A lone phenylalanine was the only aromatic residue in the binding site on the target, a kinase from the Terrabacteria group (possibly a single domain). The largely helical site otherwise mixed aliphatic side chains with polar and charged ones. All structures and binding effects described here were computed, and none was measured.

Target sequence: MNTPKLIIVSGLPGSGKSTVAEGLAKNLSIPVLSVDPIESAILLSGIKRSFETGLAAYEVAEALASEQLKCGLSVIIDAVNPVQEARDMWNNLARKQTVPLIIIECVIDRELHRERLEARVRNMHGIPEVTWEDVENRRKEYAPWKEERFVLDTTNPHEQNMQQALAYIQLKEQAV

Starting minibinder, 66 residues: MRSRRDLRAMARFYRRVRAAQRRLRRNPARYDPEEFEKQMDLLSLVADVAERMLRRGGIDPAEVLR

The predicted pose of the binder on its target:
């Protein structure tokens, strides 16, 4: 019997977090709630982008994740989680639902990060493409993680990243 | 202690959400019924989220709408 779990895949924009989250979703048959597509859907309703539309996207993701966990279903969150307040949202959710919290932080070599970011085109409604300057500014303000987590180096090939991420999740499941 | 500035920004956001709901309700026949329902469902969820954020800050959502 599988206990429902909350899996957080985080990292700076362009760090490979969405690719890792998608791969885990496919391998585990667990849904992904990605904050940026949720914000884009809010913007499609005609609401102008602001700090509050980003915050609302996190809150919507939390509300949806809460409903999945109540139904006994695991969920993956794909989000930057740059500050402790965002991370505390997931800590509190896991605690309230009494489910394991599994955190994977995606990191990447700086030069490869820039190359991947500048080559990336996401075409999300209302969300501009992230520039390297944006990433560097966010890096300066990216809070260190307090929580136990697996630091996944996405400089490595995707297959290796999947093997490592899946192994960590399996380890955390057995420790419960 | 989020500032009074942050709470005013949340109030403006809530008004924008409610304005978007009103826009859709005024002309429902101009939308594909399935798309209209999807948008209204999303806006309801976003409105609920915004109300929770306001209440955490000590603001009654009804007062924001006057």
């Amino acid at each position: 019997m599988n206990t429902p779990k909350l899996i957080i895949v985080s990292g700076l924009p362009g760090s490979g977090k969405s690719t890792v989250a998608e791969g885990l979703a496919k391998n585990l048959s667990i849904p992904v709630l990605s904050v940026d597509p949720i914000e884009s859907a809010i913007l499609l309703s005609g609401i102008k982008r602001s700090f509050e539309t980003g915050l609302a996207a996190y809150e919507v993701a939390e509300a949806l994740a809460s409903e999945q966990l109540k139904c006994g279903l695991s969920v993956i969150i794909d989000a930057v989680n740059p500050v402790q307040e965002a991370r505390d949202m997931w800590n509190n959710l896991a605690r309230k639902q009494t489910v394991p919290l599994i955190i994977i932080e995606c990191v990447i070599d700086r030069e490869l990060h820039r190359e991947r970011l500048e080559a990336r085109v996401r075409n999300m409604h209302g969300i501009p493409e992230v520039t390297w300057e944006d990433v560097e500014n966010r890096r300066k303000e990216y809070a260190p993680w307090k929580e136990e987590r697996f630091v996944l180096d996405t400089t490595n090939p995707h297959e290796q990243n999947m093997q490592q991420a899946l192994a960590y999740i399996q380890l955390k499941e057995q420790a419960v | 202690m989020r500032s009074r500035r942050d709470l005013r920004a949340m109030a403006r956001f809530y008004r924008r959400v409610r304005a978007a709901q009103r826009r859709l309700r005024r002309n429902p026949a101009r939308y594909d019924p399935e798309e209209f329902e999807k948008q209204m469902d999303l806006l309801s969820l976003v409105a609920d989220v915004a109300e929770r954020m306001l209440r955490r800050g000590g603001i009654d959502p009804a007062e924001v709408l006057r």

Initially, the binder's first helix set F13, V17 and A20 against target I47, while its second laid L42, L43, L45, V46, V49 and M53 across the target's helices.

Round 1 changed R to Y at binder position 2, and interaction with the target was predicted to be disfavoured. This loop arginine had made no lasting contact, and the tyrosine variant could not be placed reliably on the target, so the contacts offered no explanation.

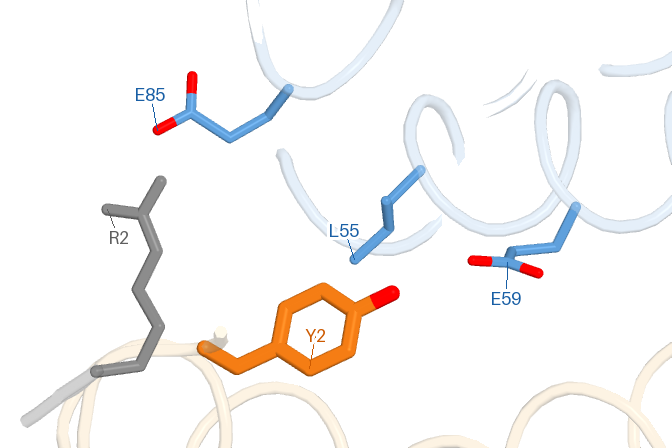
R to Y at position 2, laid onto the earlier pose, with the old side chain gray, the new one orange and target L55, E59 and E85 blue. The close-ups each come from a single predicted structure, whose polar contacts are dashed; a bond that most other predictions lack is treated as absent in the text.

Round 2 changed F to I at position 13, and the modelled variant was seemingly a far stronger binder. In the first helix, phenylalanine had touched target I47, E52, T53 and A56; isoleucine kept all but A56. Binder V17 left I47, but binder R5 and A9 gained target F51, and binder D6 gained target L55. The smaller, β-branched side chain may have let the start of the helix settle against the target. This variant became the running best.

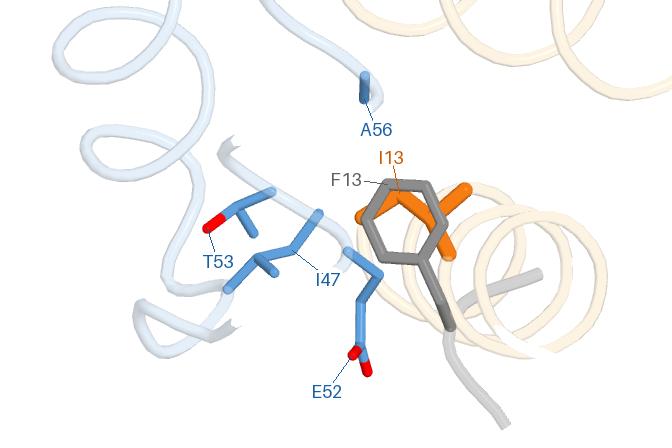
F to I at position 13, with target I47, E52, T53 and A56.

Round 3 changed M to F at position 1, and predicted binding deteriorated sharply. The terminal methionine had no stable partner on the target, and the variant's placement was uncertain, leaving the loss unexplained.

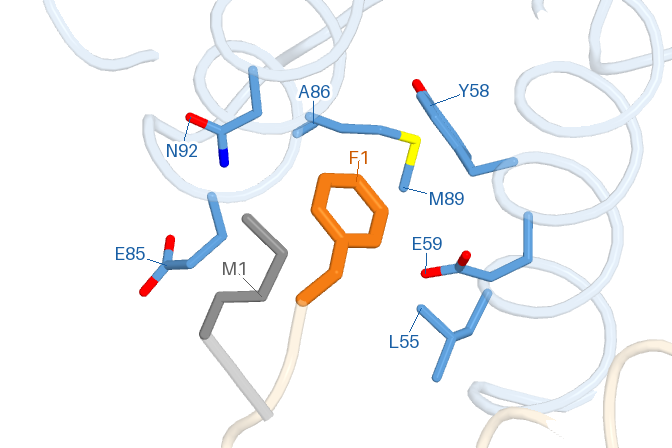
M to F at position 1, laid onto the earlier pose, with target residues including L55, Y58 and E59.

Round 4 changed Q to I at position 39; put simply, the binder was expected to stick more tightly. This second-helix glutamine had only grazed target L44 and S45, whereas isoleucine rested against S45. A compact, less flexible side chain plausibly fitted that surface better. The edit was carried forward.

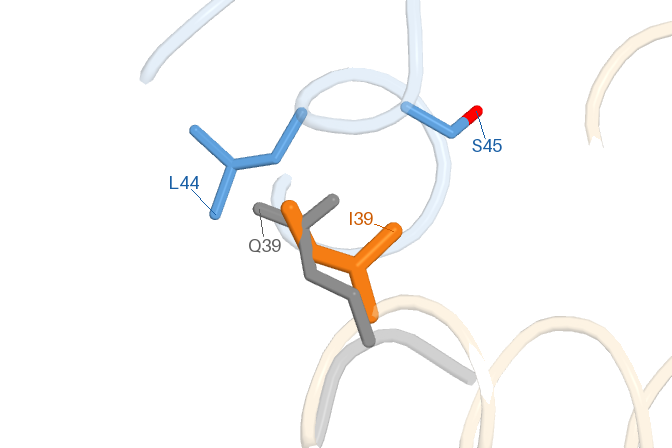
Q to I at position 39, with target L44 and S45.

Round 5 changed L to V at position 24, and the computed effect on affinity was strongly detrimental. Both side chains merely brushed target S45, so contacts did not account for the difference. Valine's lower helix propensity or smaller volume may have unsettled the first helix.

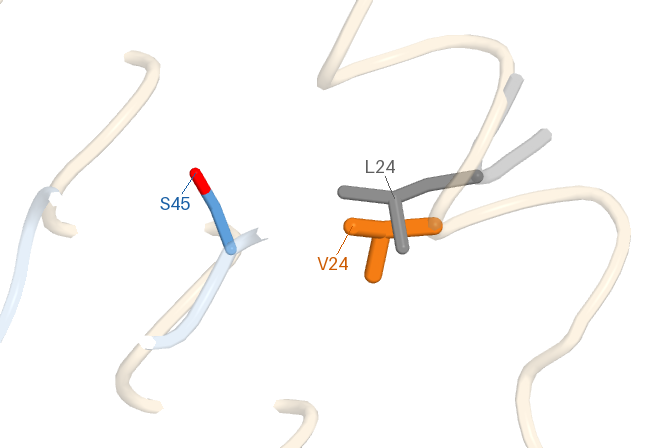
L to V at position 24, with target S45.

Round 6 changed I back to F at position 13, and interaction was predicted to be strongly disfavoured. In the running best, isoleucine now lay against target E52, T53 and A56. Phenylalanine kept these and added I47, but binder M10 lost target E59. As round 2 had suggested, the ring seemed to make its own contacts at the expense of others along the helix.

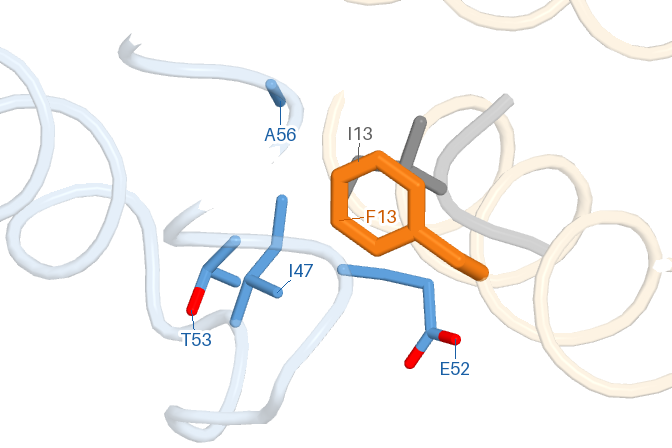
I to F at position 13, with target I47, E52, T53 and A56.

Round 7 changed I to L at position 13, and the variant, modelled in complex, appeared a weaker binder. Leucine retained target E52 and A56 but gave up T53, and binder M10 again parted from target E59. Because leucine and isoleucine are isomers, shape probably mattered here as well as size.

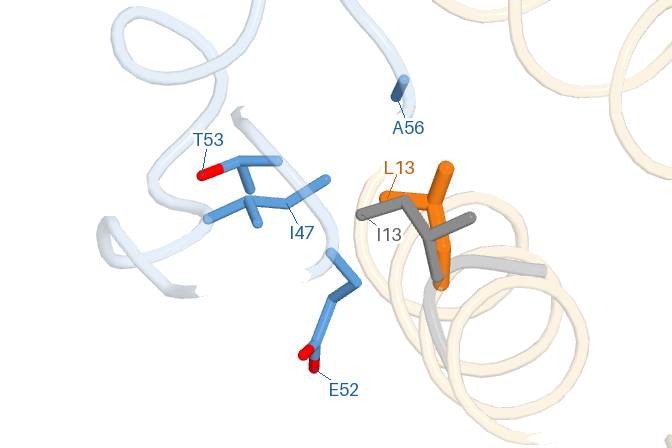
I to L at position 13, with target I47, E52, T53 and A56.

Round 8 changed V to L at position 46, and computed binding worsened. From the second helix, valine had met target I42, while leucine also reached A56 and V60. The added hydrophobic contact brought no benefit, perhaps because the longer side chain crowded an already close fit.

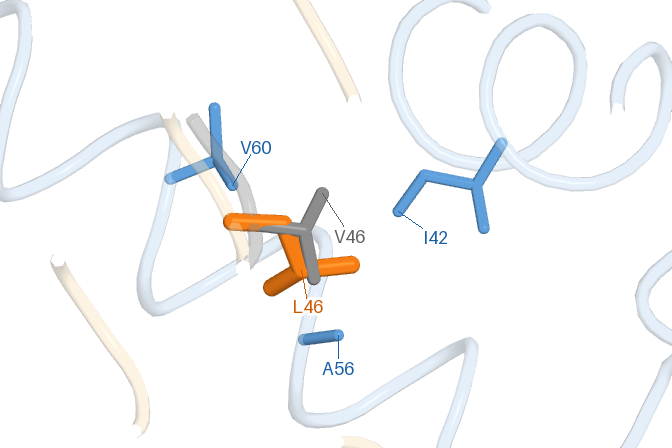
V to L at position 46, with target I42, A56 and V60.

Round 9 changed R to P at position 2, and the binder was expected to stick far less tightly. By this stage the arginine formed a salt bridge with target E59, which proline could not supply, and the variant had no dependable bound arrangement. Losing the charge may have contributed, although tyrosine had also been unfavourable before that bridge appeared.

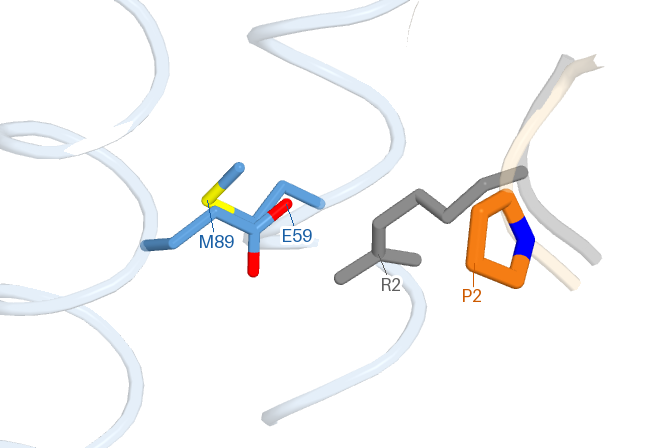
R to P at position 2, laid onto the earlier pose, with target E59 and M89.

Round 10 changed R to T at position 16, with a detrimental effect on predicted affinity. This first-helix arginine had leaned on target I47, hydrogen-bonded to S50 and formed a salt bridge with E52. Short, neutral threonine preserved only the I47 contact. Binder L24 gained packing against target S45, apparently too little to replace the polar interactions.

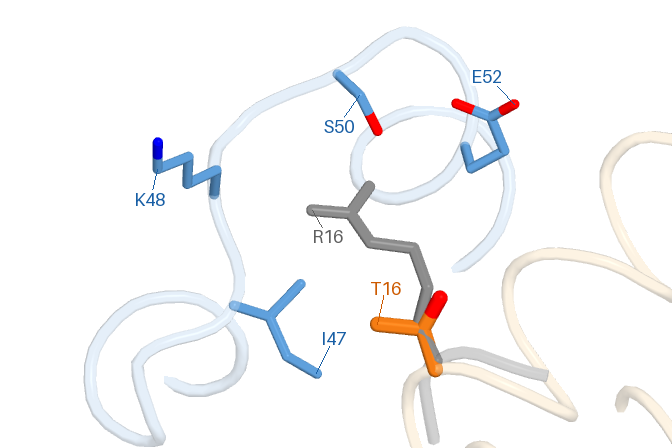
R to T at position 16, with target I47, K48, S50 and E52.

Round 11 changed I to L at position 39, and the modelled interaction was heavily disfavoured. Isoleucine had contacted target S45, and leucine contacted both L44 and S45, so no missing contact explained the result. Taken with round 4, it suggested a preference for branching close to the backbone, which glutamine and leucine both lack.

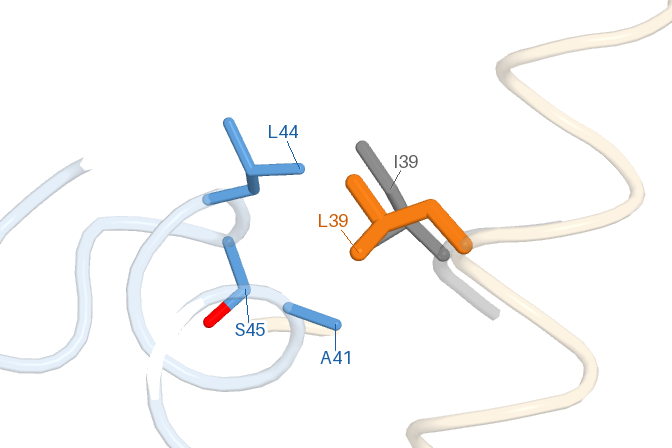
I to L at position 39, with target A41, L44 and S45.

Round 12 changed L to V at position 42 and M to Q at position 53, giving what seemed, as modelled, a stronger binder. Both positions lay in the second helix. Valine kept leucine's contacts with target A41 and I42, while glutamine only skimmed target E59, where methionine had packed. Binder M10 gained target A56, and binder V49 gained target V60, suggesting a small resettling of the helices. Neither edit could be credited alone, and both entered the running best.

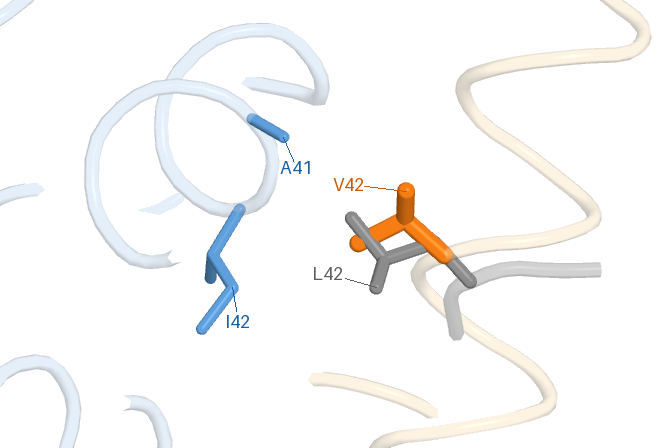
L to V at position 42, with target A41 and I42.

Round 13 changed R to V at position 5, and predicted binding deteriorated greatly. Early in the first helix, arginine had lain against target F51; the valine variant could not be positioned with confidence. Arginine's long chain and flat cationic group suit an aromatic partner, and valine probably lacked the reach to substitute.

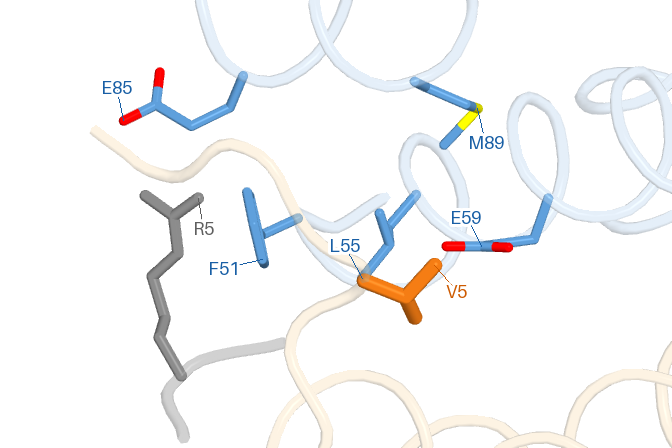
R to V at position 5, laid onto the earlier pose, with target residues including F51, L55 and E59.

Round 14 changed L to A at position 24 and E to Q at position 35; in short, the binder was expected to hold less tightly. Alanine lost leucine's packing against target S45, whereas position 35, in the second helix, stayed marginally in touch with target L44. Binder I13 lost target T53, and binder R23 and Y31 lost their hydrogen bonds to the backbone of target S45 and L44, respectively. Removing leucine's bulk was a plausible cause, but the edits were not tested separately.

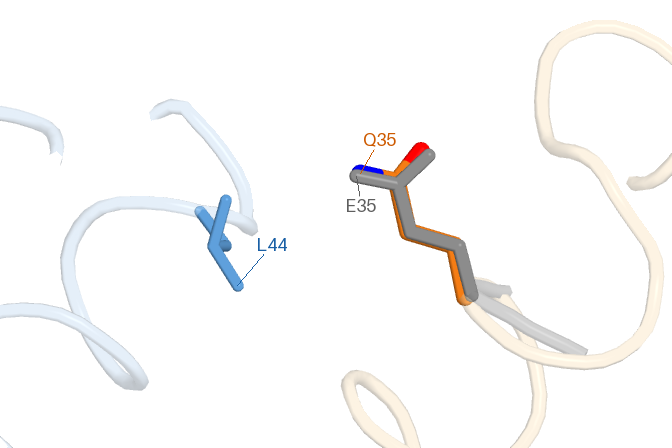
E to Q at position 35, with target L44.

Round 15 changed L to I at position 24, and essentially no effect on affinity was expected. Isoleucine maintained the packing against target S45, although binder Y31 lost its hydrogen bond to the backbone of target L44. Since isoleucine is also β-branched, valine's earlier penalty more likely reflected size than branching. The running best kept leucine.

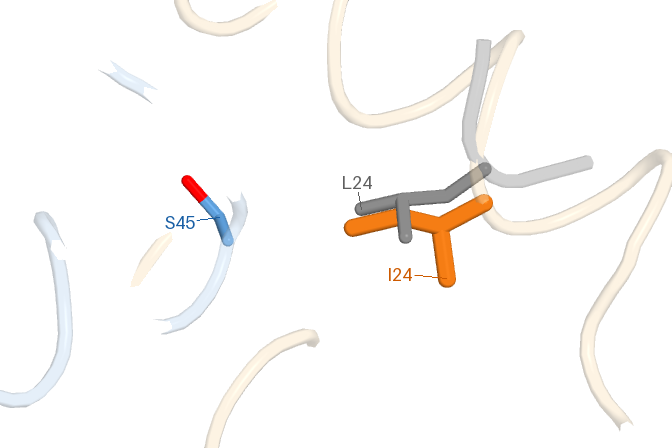
L to I at position 24, with target S45.

Round 16 changed Q to Y at position 53, and interaction was predicted to be favoured. Tyrosine packed against target E59, which glutamine had scarcely reached, perhaps because its ring offered a broader surface. Binder I13 gained target I47, and binder V46 gained target V60. In exchange, binder R2 lost its salt bridge to target E59, and binder M10 and V42 left target A56 and I42, respectively. The edit was retained.

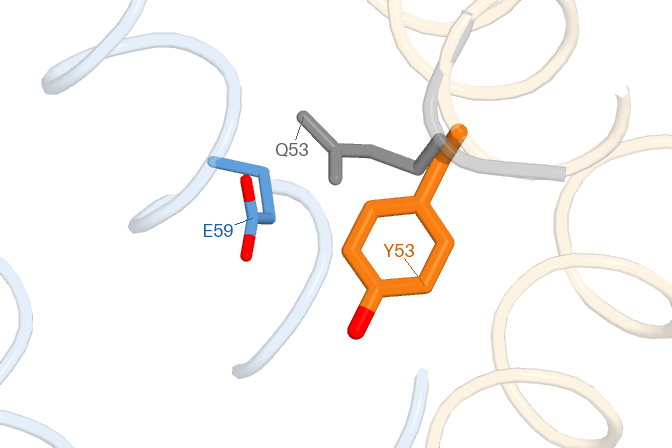
Q to Y at position 53, with target E59.

The round 16 variant was the best overall and was predicted to bind far better than the starting design, with a confidently modelled interface. It carried F to I at position 13, Q to I at position 39, L to V at position 42 and M to Y at position 53.

Final sequence: MRSRRDLRAMARIYRRVRAAQRRLRRNPARYDPEEFEKIMDVLSLVADVAERYLRRGGIDPAEVLR

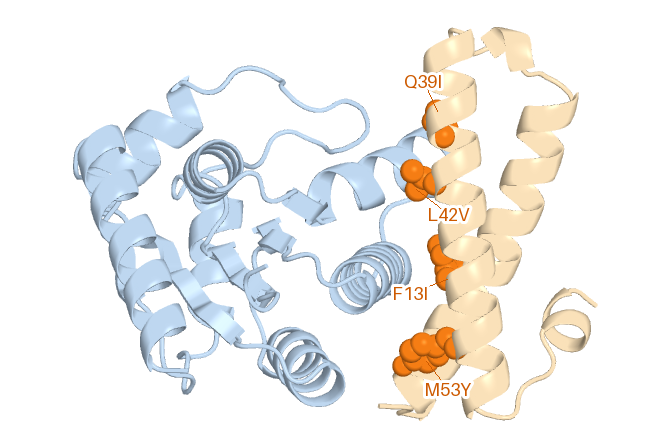
The final complex, with the target pale blue, the binder pale orange and side chains that differ from the start as orange spheres.

Overall, the predictions favoured two helices presenting compact hydrophobic side chains, flanked by polar contacts. In the binder's first helix, they favoured isoleucine at position 13 against target I47, E52, T53 and A56, arginine at position 5 against target F51, and arginine at position 16 beside target S50 and E52. Near target L44 and S45, they favoured isoleucine at position 39 and leucine or isoleucine at position 24, with binder R23 and Y31 bonding to the target backbone in the final model. Further along the second helix, they favoured valine at position 46 against target I42 and V60, and tyrosine at position 53 against target E59; valine at position 42 was supported only as part of a pair. The predictions argued against phenylalanine or leucine at position 13, leucine at positions 39 and 46, smaller residues at position 24, short neutral replacements for the arginines at positions 5 and 16, and the aromatic or proline substitutions tried at the amino terminus. Several disfavoured side chains touched more target residues than those they replaced, so the fit of the whole interface appeared to matter more than the reach of any one residue.